Substitutions in an antibody Fv against a Methylopumilus DUF4258 protein

The target was a DUF4258 domain-containing protein from Methylopumilus, possibly a single domain of it. Its site combined an acidic helical face, the start of the chain, and neighbouring strands and loops. The structures and all effects on binding described here came from computation, and none was measured.

Target sequence: MEVLISHHAKVRMQQRAISEDMLESLLDFGQIRFNGQGTQILTFPKRVMKSLKKELNHKVFMKIERHLNLYAVMSSDGELITTGYRTKRLKGH

Starting Fv: VH: EVQLQQSGTVLARPGTSVKMSCKASGYNFGIRDIHWVKQRPGQGLEWIGSILPQNGETNYKQKFKGKAKLTAVTSASTAYMEVNSLTNEDSAVYYCTRGRLSKGLYYWGQGTLVTVSA VL: DIQMTQTTSSLSASLGDRVTIGCRASQDIGKYLNWYQQKPDGAVRLLIYYASNLNSGVPSRFSGSGSGTHFSLTISNLEQEDIGTYFCHQRYNDVLTFGSGTKLEIK

The two are predicted to dock like this:
Amino acid sequence: MEVLISHHAKVRMQQRAISEDMLESLLDFGQIRFNGQGTQILTFPKRVMKSLKKELNHKVFMKIERHLNLYAVMSSDGELITTGYRTKRLKGH
Amino acid sequence: EVQLQQSGTVLARPGTSVKMSCKASGYNFGIRDIHWVKQRPGQGLEWIGSILPQNGETNYKQKFKGKAKLTAVTSASTAYMEVNSLTNEDSAVYYCTRGRLSKGLYYWGQGTLVTVSA
Amino acid sequence: DIQMTQTTSSLSASLGDRVTIGCRASQDIGKYLNWYQQKPDGAVRLLIYYASNLNSGVPSRFSGSGSGTHFSLTISNLEQEDIGTYFCHQRYNDVLTFGSGTKLEIK
């Protein structure tokens, strides 16, 4: 079974116009942080974006760059709990 | 640039075991399921099972429970399948594959040929 | 297990032809049906997902249709590179299954 998407996450994707390709990029390339509650948060912090700029095809990178505030929350069992855009980037400090 | 690189051809004797590998690159290996598919010569594709590398949880087709064992080493970005008690019926090409959201199985390894003969 | 049936095991056609390959599911699977192409060298790629959506990079001469239990893959304007074996595949439940395949040959 590939990544499971909860009903809540599906509704959020539609409401926020999040494409599956963009979410897929976040899952594959995003930074994973554990929140101590058994879930994982994926984001595109600045450091990750600098690495991706060097590693990825220019067109692919430009698509990701337009979605810097995208985040996803995943369970330890591999389910996508929710996804969205933050109103502010993750605190860089 | 997601890539799945499988281990080489195996020539094995009946009654032994084989362990083959699927080395992944270009993505967060731990959080994406790896699936295994069997294809006997001249026949179709048959799903064996899947594993979530980060926690080792597996799902098997019933006929392969006890026959195939799926494992993964996240630090090496490598999934493994061991097939035990080999018979001629286990002679096949074995693929590892990974899905994409809504598209199902999408990235395929090149296959590992296993030939079982006395 | 959900059985996927492709009654035609091989098909021979001429360049430029329009061919249709059928697939039946043993139960209603909605549109959770994919089509895969396996080239003669063994390489497998996704052609159609969710019964009718064309995967990126796949020529538009490929199309899929159907829902429920009856599905088809159509190749228009057949080209030499289309030689291979075509599999339907259900992803409705957690126990994935494939059709037996339809081998396409060009005469």

The prefixes H: and L: mark the antibody's heavy and light chains, and unprefixed residues belong to the target. Numbering is sequential along each chain and follows no antibody scheme. Each variant was built on and compared with the baseline, the best design up to that point.

In the starting model, H:R32 and H:R98 formed salt bridges with E24 and D28 on the helix, and H:R100 with D21. H:L101 rested among V3, I5, L23, E24 and L27. CDR-H2 reached Q40, S76 and D77, while H:D33, H:H35, H:S50, L:R91 and L:D94 met the terminal M1 and E2.

H:R32I+H:E57A+H:R98L+L:N93T was predicted to be severely damaging. The variant could not be placed reliably on the target, so its contacts were unknown. It replaced the arginines that paired with E24 and D28 by hydrocarbon side chains, a likely cause, although no substitution was isolated. Any relief from removing H:E57, which lay near the like-charged D77, was not enough.

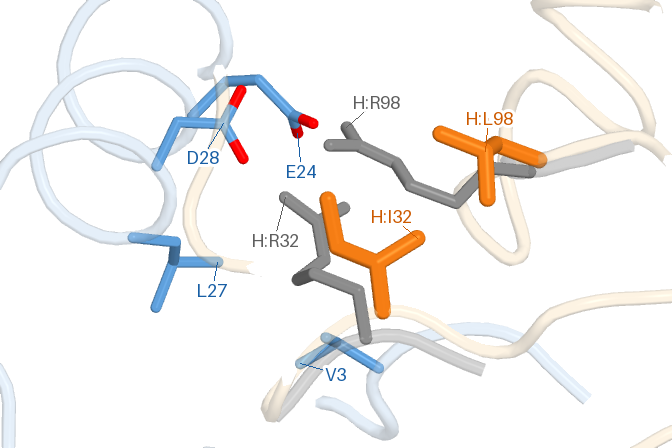
H:R32I and H:R98L laid onto the earlier design's pose near V3, E24, L27 and D28, with old side chains gray, new ones orange and target residues blue. The close-ups each come from a single predicted structure, whose polar contacts are dashed; some don't hold up in repeat predictions, and the text doesn't count them.

H:D33Q gave a better predicted binder. The aspartate in CDR-H1 had lain against M1 and hydrogen-bonded to the E2 backbone, whereas glutamine only grazed both. Since the position lost contact, the benefit plausibly came from removing a negative charge beside the acidic E2. This variant became the baseline.

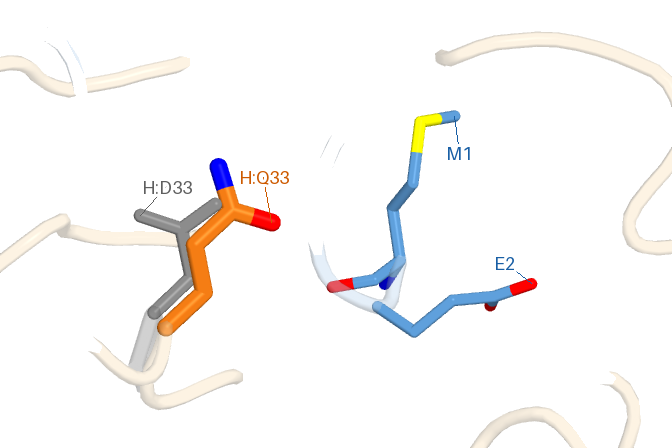
H:D33Q beside M1 and E2.

L:D94G was predicted to be tolerated, with no real change. This CDR-L3 aspartate had touched M1 at the start but had no lasting contact in the current baseline, and glycine made none either. The substitution was not kept.

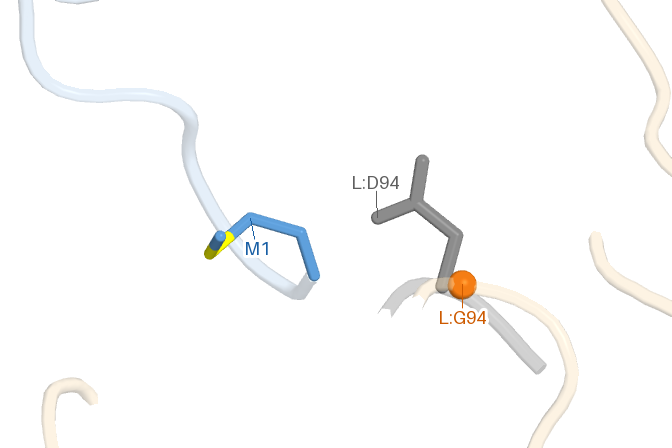
L:D94G with M1.

With H:I31M, the Fv was a poorer predicted binder. Isoleucine in CDR-H1 had rested against L27 and I32. The longer methionine kept I32 and reached the strand residues L42 and M74, but left L27, while H:R100 gained a salt bridge with E24. These contacts did not clearly explain the decline, and the baseline stood.

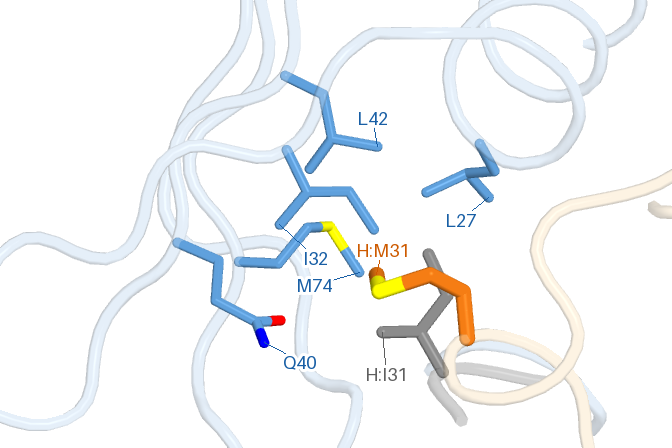
H:I31M among L27, I32, Q40, L42 and M74.

H:G99A left predicted binding about the same. Glycine in CDR-H3 had only brushed E24, and the added methyl group settled against E2. There was evidently room for it, but it brought no advantage alone and was set aside.

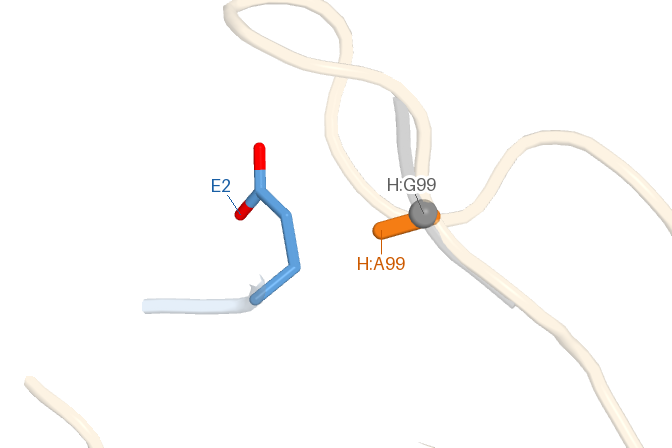
H:G99A next to E2.

H:Q33L was predicted to be neutral. Leucine lay against E2, where glutamine had made only glancing contact. That a nonpolar side chain served as well as an amide supported the idea that losing the charge was what mattered here. Glutamine stayed.

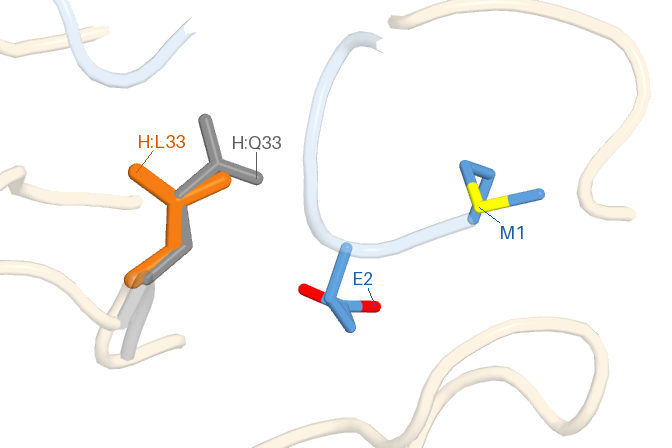
H:Q33L beside M1 and E2.

The combination H:G26S+H:Y27L+H:N55K+H:L105I was predicted to be damaging. H:S26 came against D28, and H:L27 traded the tyrosine's packing with D28 for a backbone hydrogen bond to it and contact with F29. H:K55 exchanged a hydrogen bond to the S76 backbone for a salt bridge with D77, while H:105 remained out of contact. Losing the aromatic ring may have cost more than the new contacts returned, but the effects could not be separated. The baseline was unchanged.

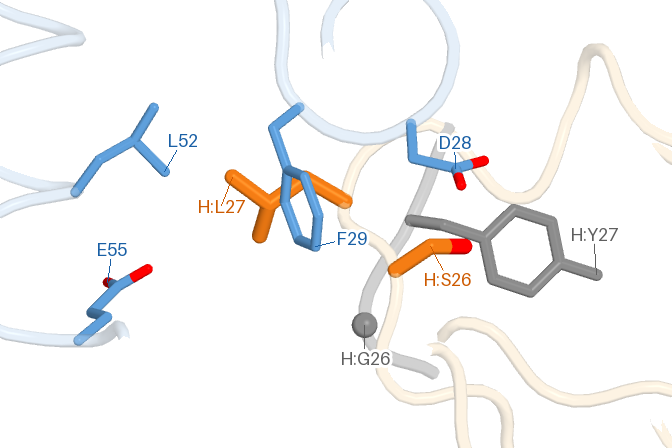
H:Y27L and H:G26S with target residues D28, F29, L52 and E55.

H:I31M+H:N55S+H:G99A+L:Y32K was predicted to be advantageous. Methionine again reached I32, L42 and M74, and alanine again met E2. H:S55 gave up the hydrogen bond to S76, and L:32 had no stable contact before or after. Elsewhere, H:R32 gained a salt bridge with E2 and contact with E24, and H:Q33 closed against E2, while the H:L52 contact with D77 and the H:S102 bond to E20 disappeared.

Alone, H:I31M had been unfavorable and H:G99A neutral, so the gain apparently depended on the other substitutions or on the combination. The added lysine may have suited the acidic site from a distance. All four substitutions entered the baseline.

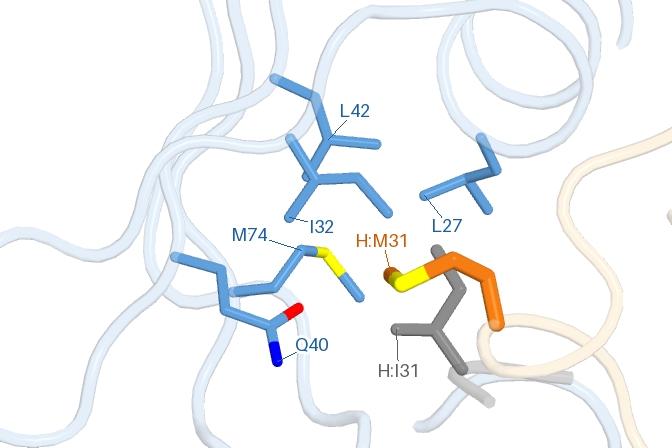
H:I31M with L27, I32, Q40, L42 and M74.

H:E57K+H:R98K produced a better predicted binder. In CDR-H2, lysine removed the negative charge near D77 without forming a lasting contact itself. In CDR-H3, H:K98 kept the salt bridge with D28 but lost the one with E24. H:R32 now lay against L27, and H:Q33 and H:H35 gained hydrogen bonds to E2. Relief of repulsion was a reasonable explanation, though neither substitution was tested alone. Both were carried forward.

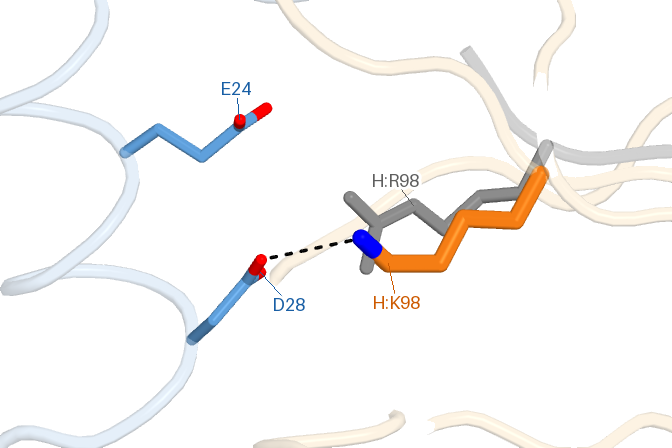
H:R98K facing E24 and D28.

H:K98H was predicted to be strongly damaging. Histidine, shorter and mostly uncharged at neutral pH, scarcely reached D28, and the salt bridge was lost. H:R100 picked up D28, but the hydrogen bonds from H:Q33 and H:H35 to the target's first residues vanished. This single substitution suggested that the position needed a long, positive side chain, so lysine remained.

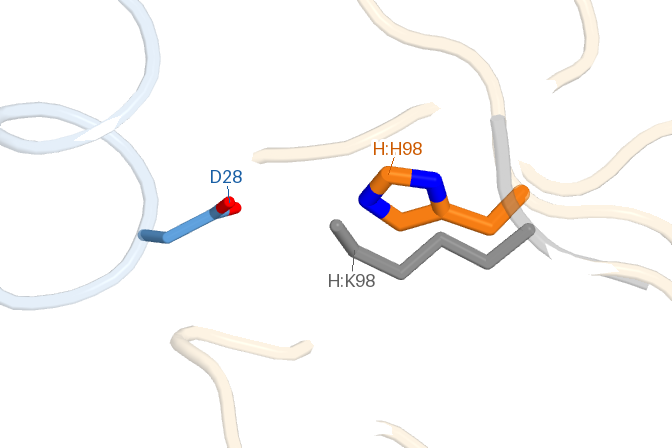
H:K98H facing D28.

H:Y27L+L:R91G made a much poorer predicted binder and was discarded. Leucine only skimmed D28, which tyrosine had covered, and glycine lost the arginine's faint contact with M1. H:Q33 also lost its backbone hydrogen bonds to M1 and E2, and H:L101 left E2, despite gains for H:L52, H:R100 and H:S102. Both variants carrying H:Y27L had now fared badly, but removing a positive charge and adding flexibility in CDR-L3 could also have contributed.

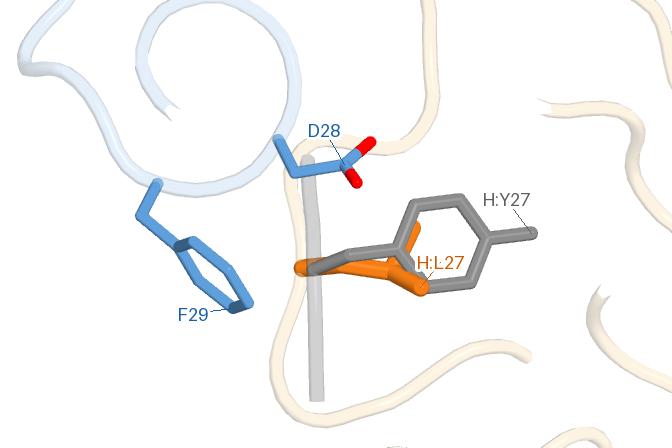
H:Y27L near D28 and F29.

Predicted binding fell with H:Q33D+H:R100Y+H:S102G+L:I29V. Aspartate put a negative charge back beside E2, in place of glutamine's hydrogen bonds. H:Y100 lay against F29 but gave up the arginine's salt bridges with D21 and E24. H:G102 replaced the serine's bond to D21 with a backbone bond to E24, and L:29 stayed away from the target. The changes at H:33 and H:100 both made the Fv more negative, which probably suited this site poorly. None of the four was retained.

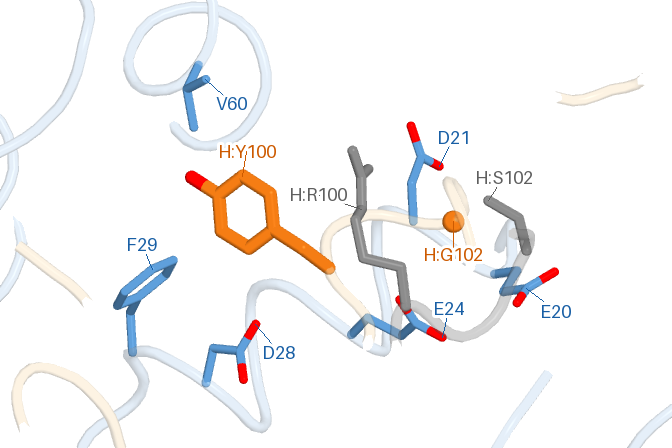
H:R100Y and H:S102G with E20, D21, E24, D28, F29 and V60.

L:R91K was predicted to be tolerated, neither helping nor hurting. The arginine had paired with E2 at the start but now only brushed M1. Lysine preserved the charge and made no persistent contact, so little seemed to be at stake. The baseline kept arginine.

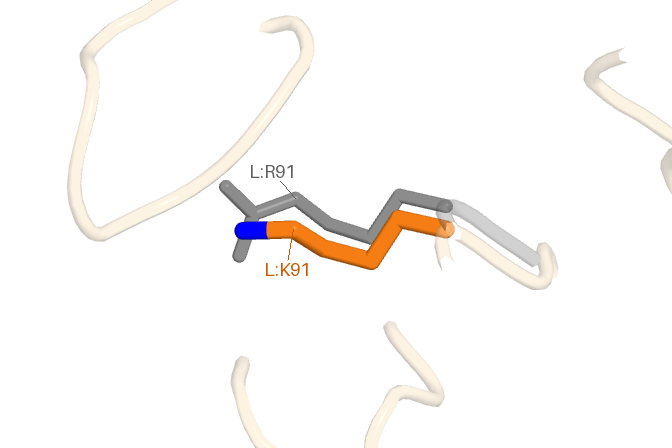
L:R91K, with no target residue near enough to be drawn.

H:R32N+H:L101R was predicted to be highly damaging. Asparagine lost the salt bridges with E24 and D28 and hardly reached L27 or D28. H:R101 touched V3 and L27, kept the backbone bond to E24 and bonded to the G78 backbone, but lost leucine's contacts with E2, E20 and L23. H:R100 and H:S102 also let go of D21. Net charge was unchanged, suggesting that placement mattered: an arginine had been taken from its acidic partners and another put in a partly nonpolar spot. The pair was rejected, with the blame unresolved between them.

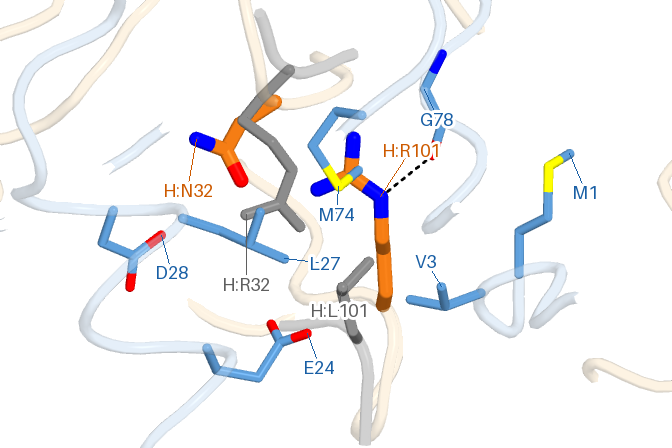
H:L101R and H:R32N, with the old binder laid onto the new pose, near M1, V3, E24, L27, D28, M74 and G78.

L:L96Y made no appreciable difference to predicted binding. Neither side chain at this CDR-L3 position held a contact with the target, so the larger ring apparently had nothing to add. It was not adopted.

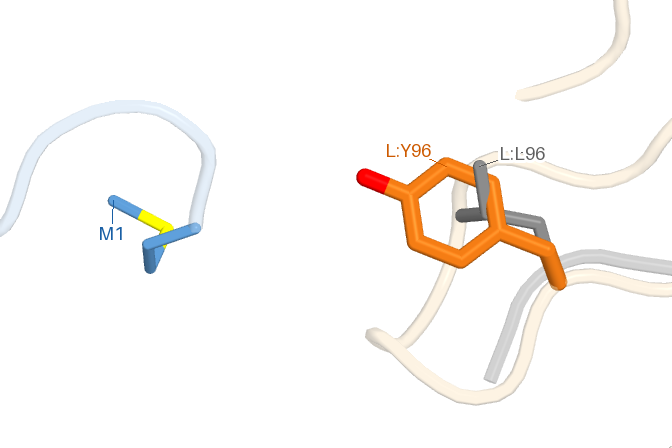
L:L96Y with M1.

H:M31I+H:Q33D+H:K98R+H:A99G, which restored four starting residues, was a poorer predicted binder. Isoleucine returned to L27 and left L42 and M74, while arginine regained E24 alongside D28. Aspartate lost the hydrogen bonds to M1 and E2, and glycine lost contact with E2. The bonds from H:H35 to E2 and from H:Q54 to Q40 also disappeared. The result fitted the earlier evidence against aspartate at H:33, without isolating it, and the baseline held.

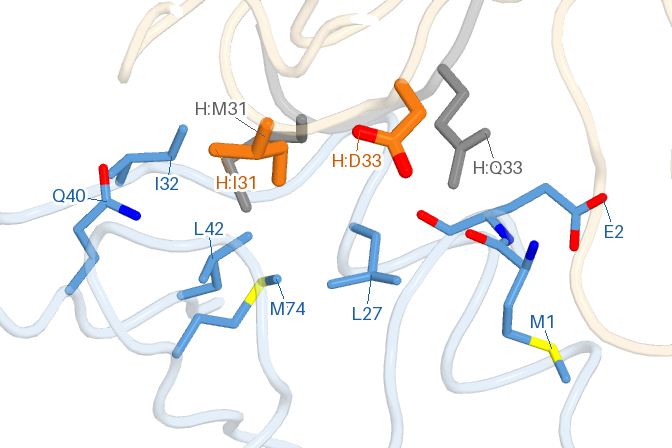
H:M31I and H:Q33D with M1, E2, L27, I32, Q40, L42 and M74.

The variant H:M31I+H:Q33D+H:K98R+L:R91Y was predicted to be damaging. H:I31 and H:R98 again resumed their starting contacts, H:D33 lay against M1 without glutamine's hydrogen bonds, and L:Y91 found no partner. H:H35 shifted from E2 to M1, and H:R100 lost its salt bridge with E24. Keeping H:A99 thus did not rescue the reversions in this setting, and the added negative charge was again a plausible cause. The variant was dropped.

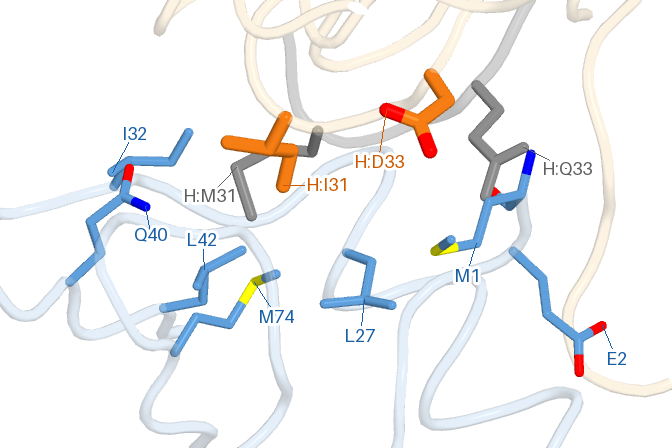
H:M31I and H:Q33D near M1, E2, L27, I32, Q40, L42 and M74.

H:S102G yielded a far poorer predicted binder. Serine had hydrogen-bonded to D21, whereas glycine only grazed E2 and E20. H:R32 left L27 and H:Q33 lost its backbone bonds to M1 and E2. New salt bridges from H:K98 to E24 and from L:R91 to E2 did not compensate. Serine may have both anchored and stiffened CDR-H3, although the milder decline of the earlier combination containing H:S102G suggested that the cost depended on context. Serine was kept.

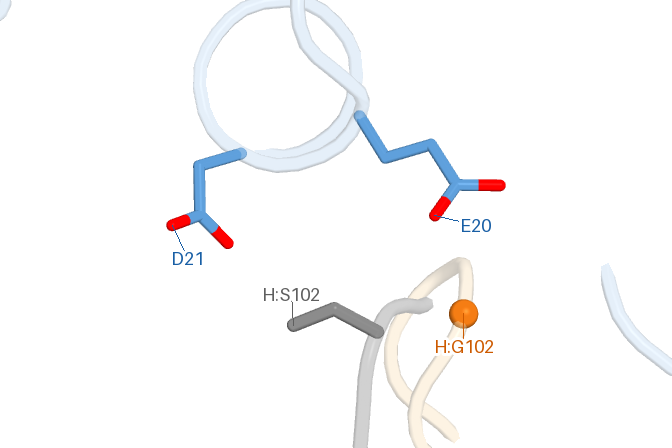
H:S102G near E20 and D21.

The best design overall carried H:I31M+H:D33Q+H:N55S+H:E57K+H:R98K+H:G99A+L:Y32K. It was a far better predicted binder than the starting Fv, and its interface was modelled with confidence.

Final Fv: VH: EVQLQQSGTVLARPGTSVKMSCKASGYNFGMRQIHWVKQRPGQGLEWIGSILPQSGKTNYKQKFKGKAKLTAVTSASTAYMEVNSLTNEDSAVYYCTKARLSKGLYYWGQGTLVTVSA VL: DIQMTQTTSSLSASLGDRVTIGCRASQDIGKKLNWYQQKPDGAVRLLIYYASNLNSGVPSRFSGSGSGTHFSLTISNLEQEDIGTYFCHQRYNDVLTFGSGTKLEIK

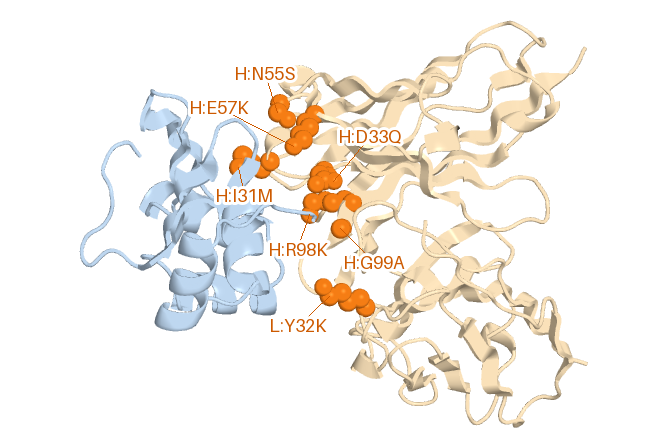
The whole final complex, with the target pale blue, the binder pale orange and side chains that differ from the start as orange spheres.

For this target, the predictions favored an interface carried by CDR-H1 and CDR-H3, with long, positive side chains at H:32, H:98 and H:100 facing D21, E24 and D28. They also favored serine at H:102 to bond with D21, and an uncharged residue, glutamine or leucine, at H:33 beside E2. Single substitutions supported the choices at H:33, H:98 and H:102, while the rest relied on combinations and contacts. These pointed to leucine at H:101 against V3 and L23, tyrosine at H:27 against D28, and H:N28, H:H35 and H:Q54 as hydrogen-bonding partners. Methionine at H:31, reaching I32, L42 and M74, was favored only together with other changes.

The predictions argued against acidic residues near E2 and probably D77, against short or uncharged replacements for the salt-bridging residues, and against glycine at H:102. Single substitutions in CDR-L3, at the margin of the interface, offered no predicted gain.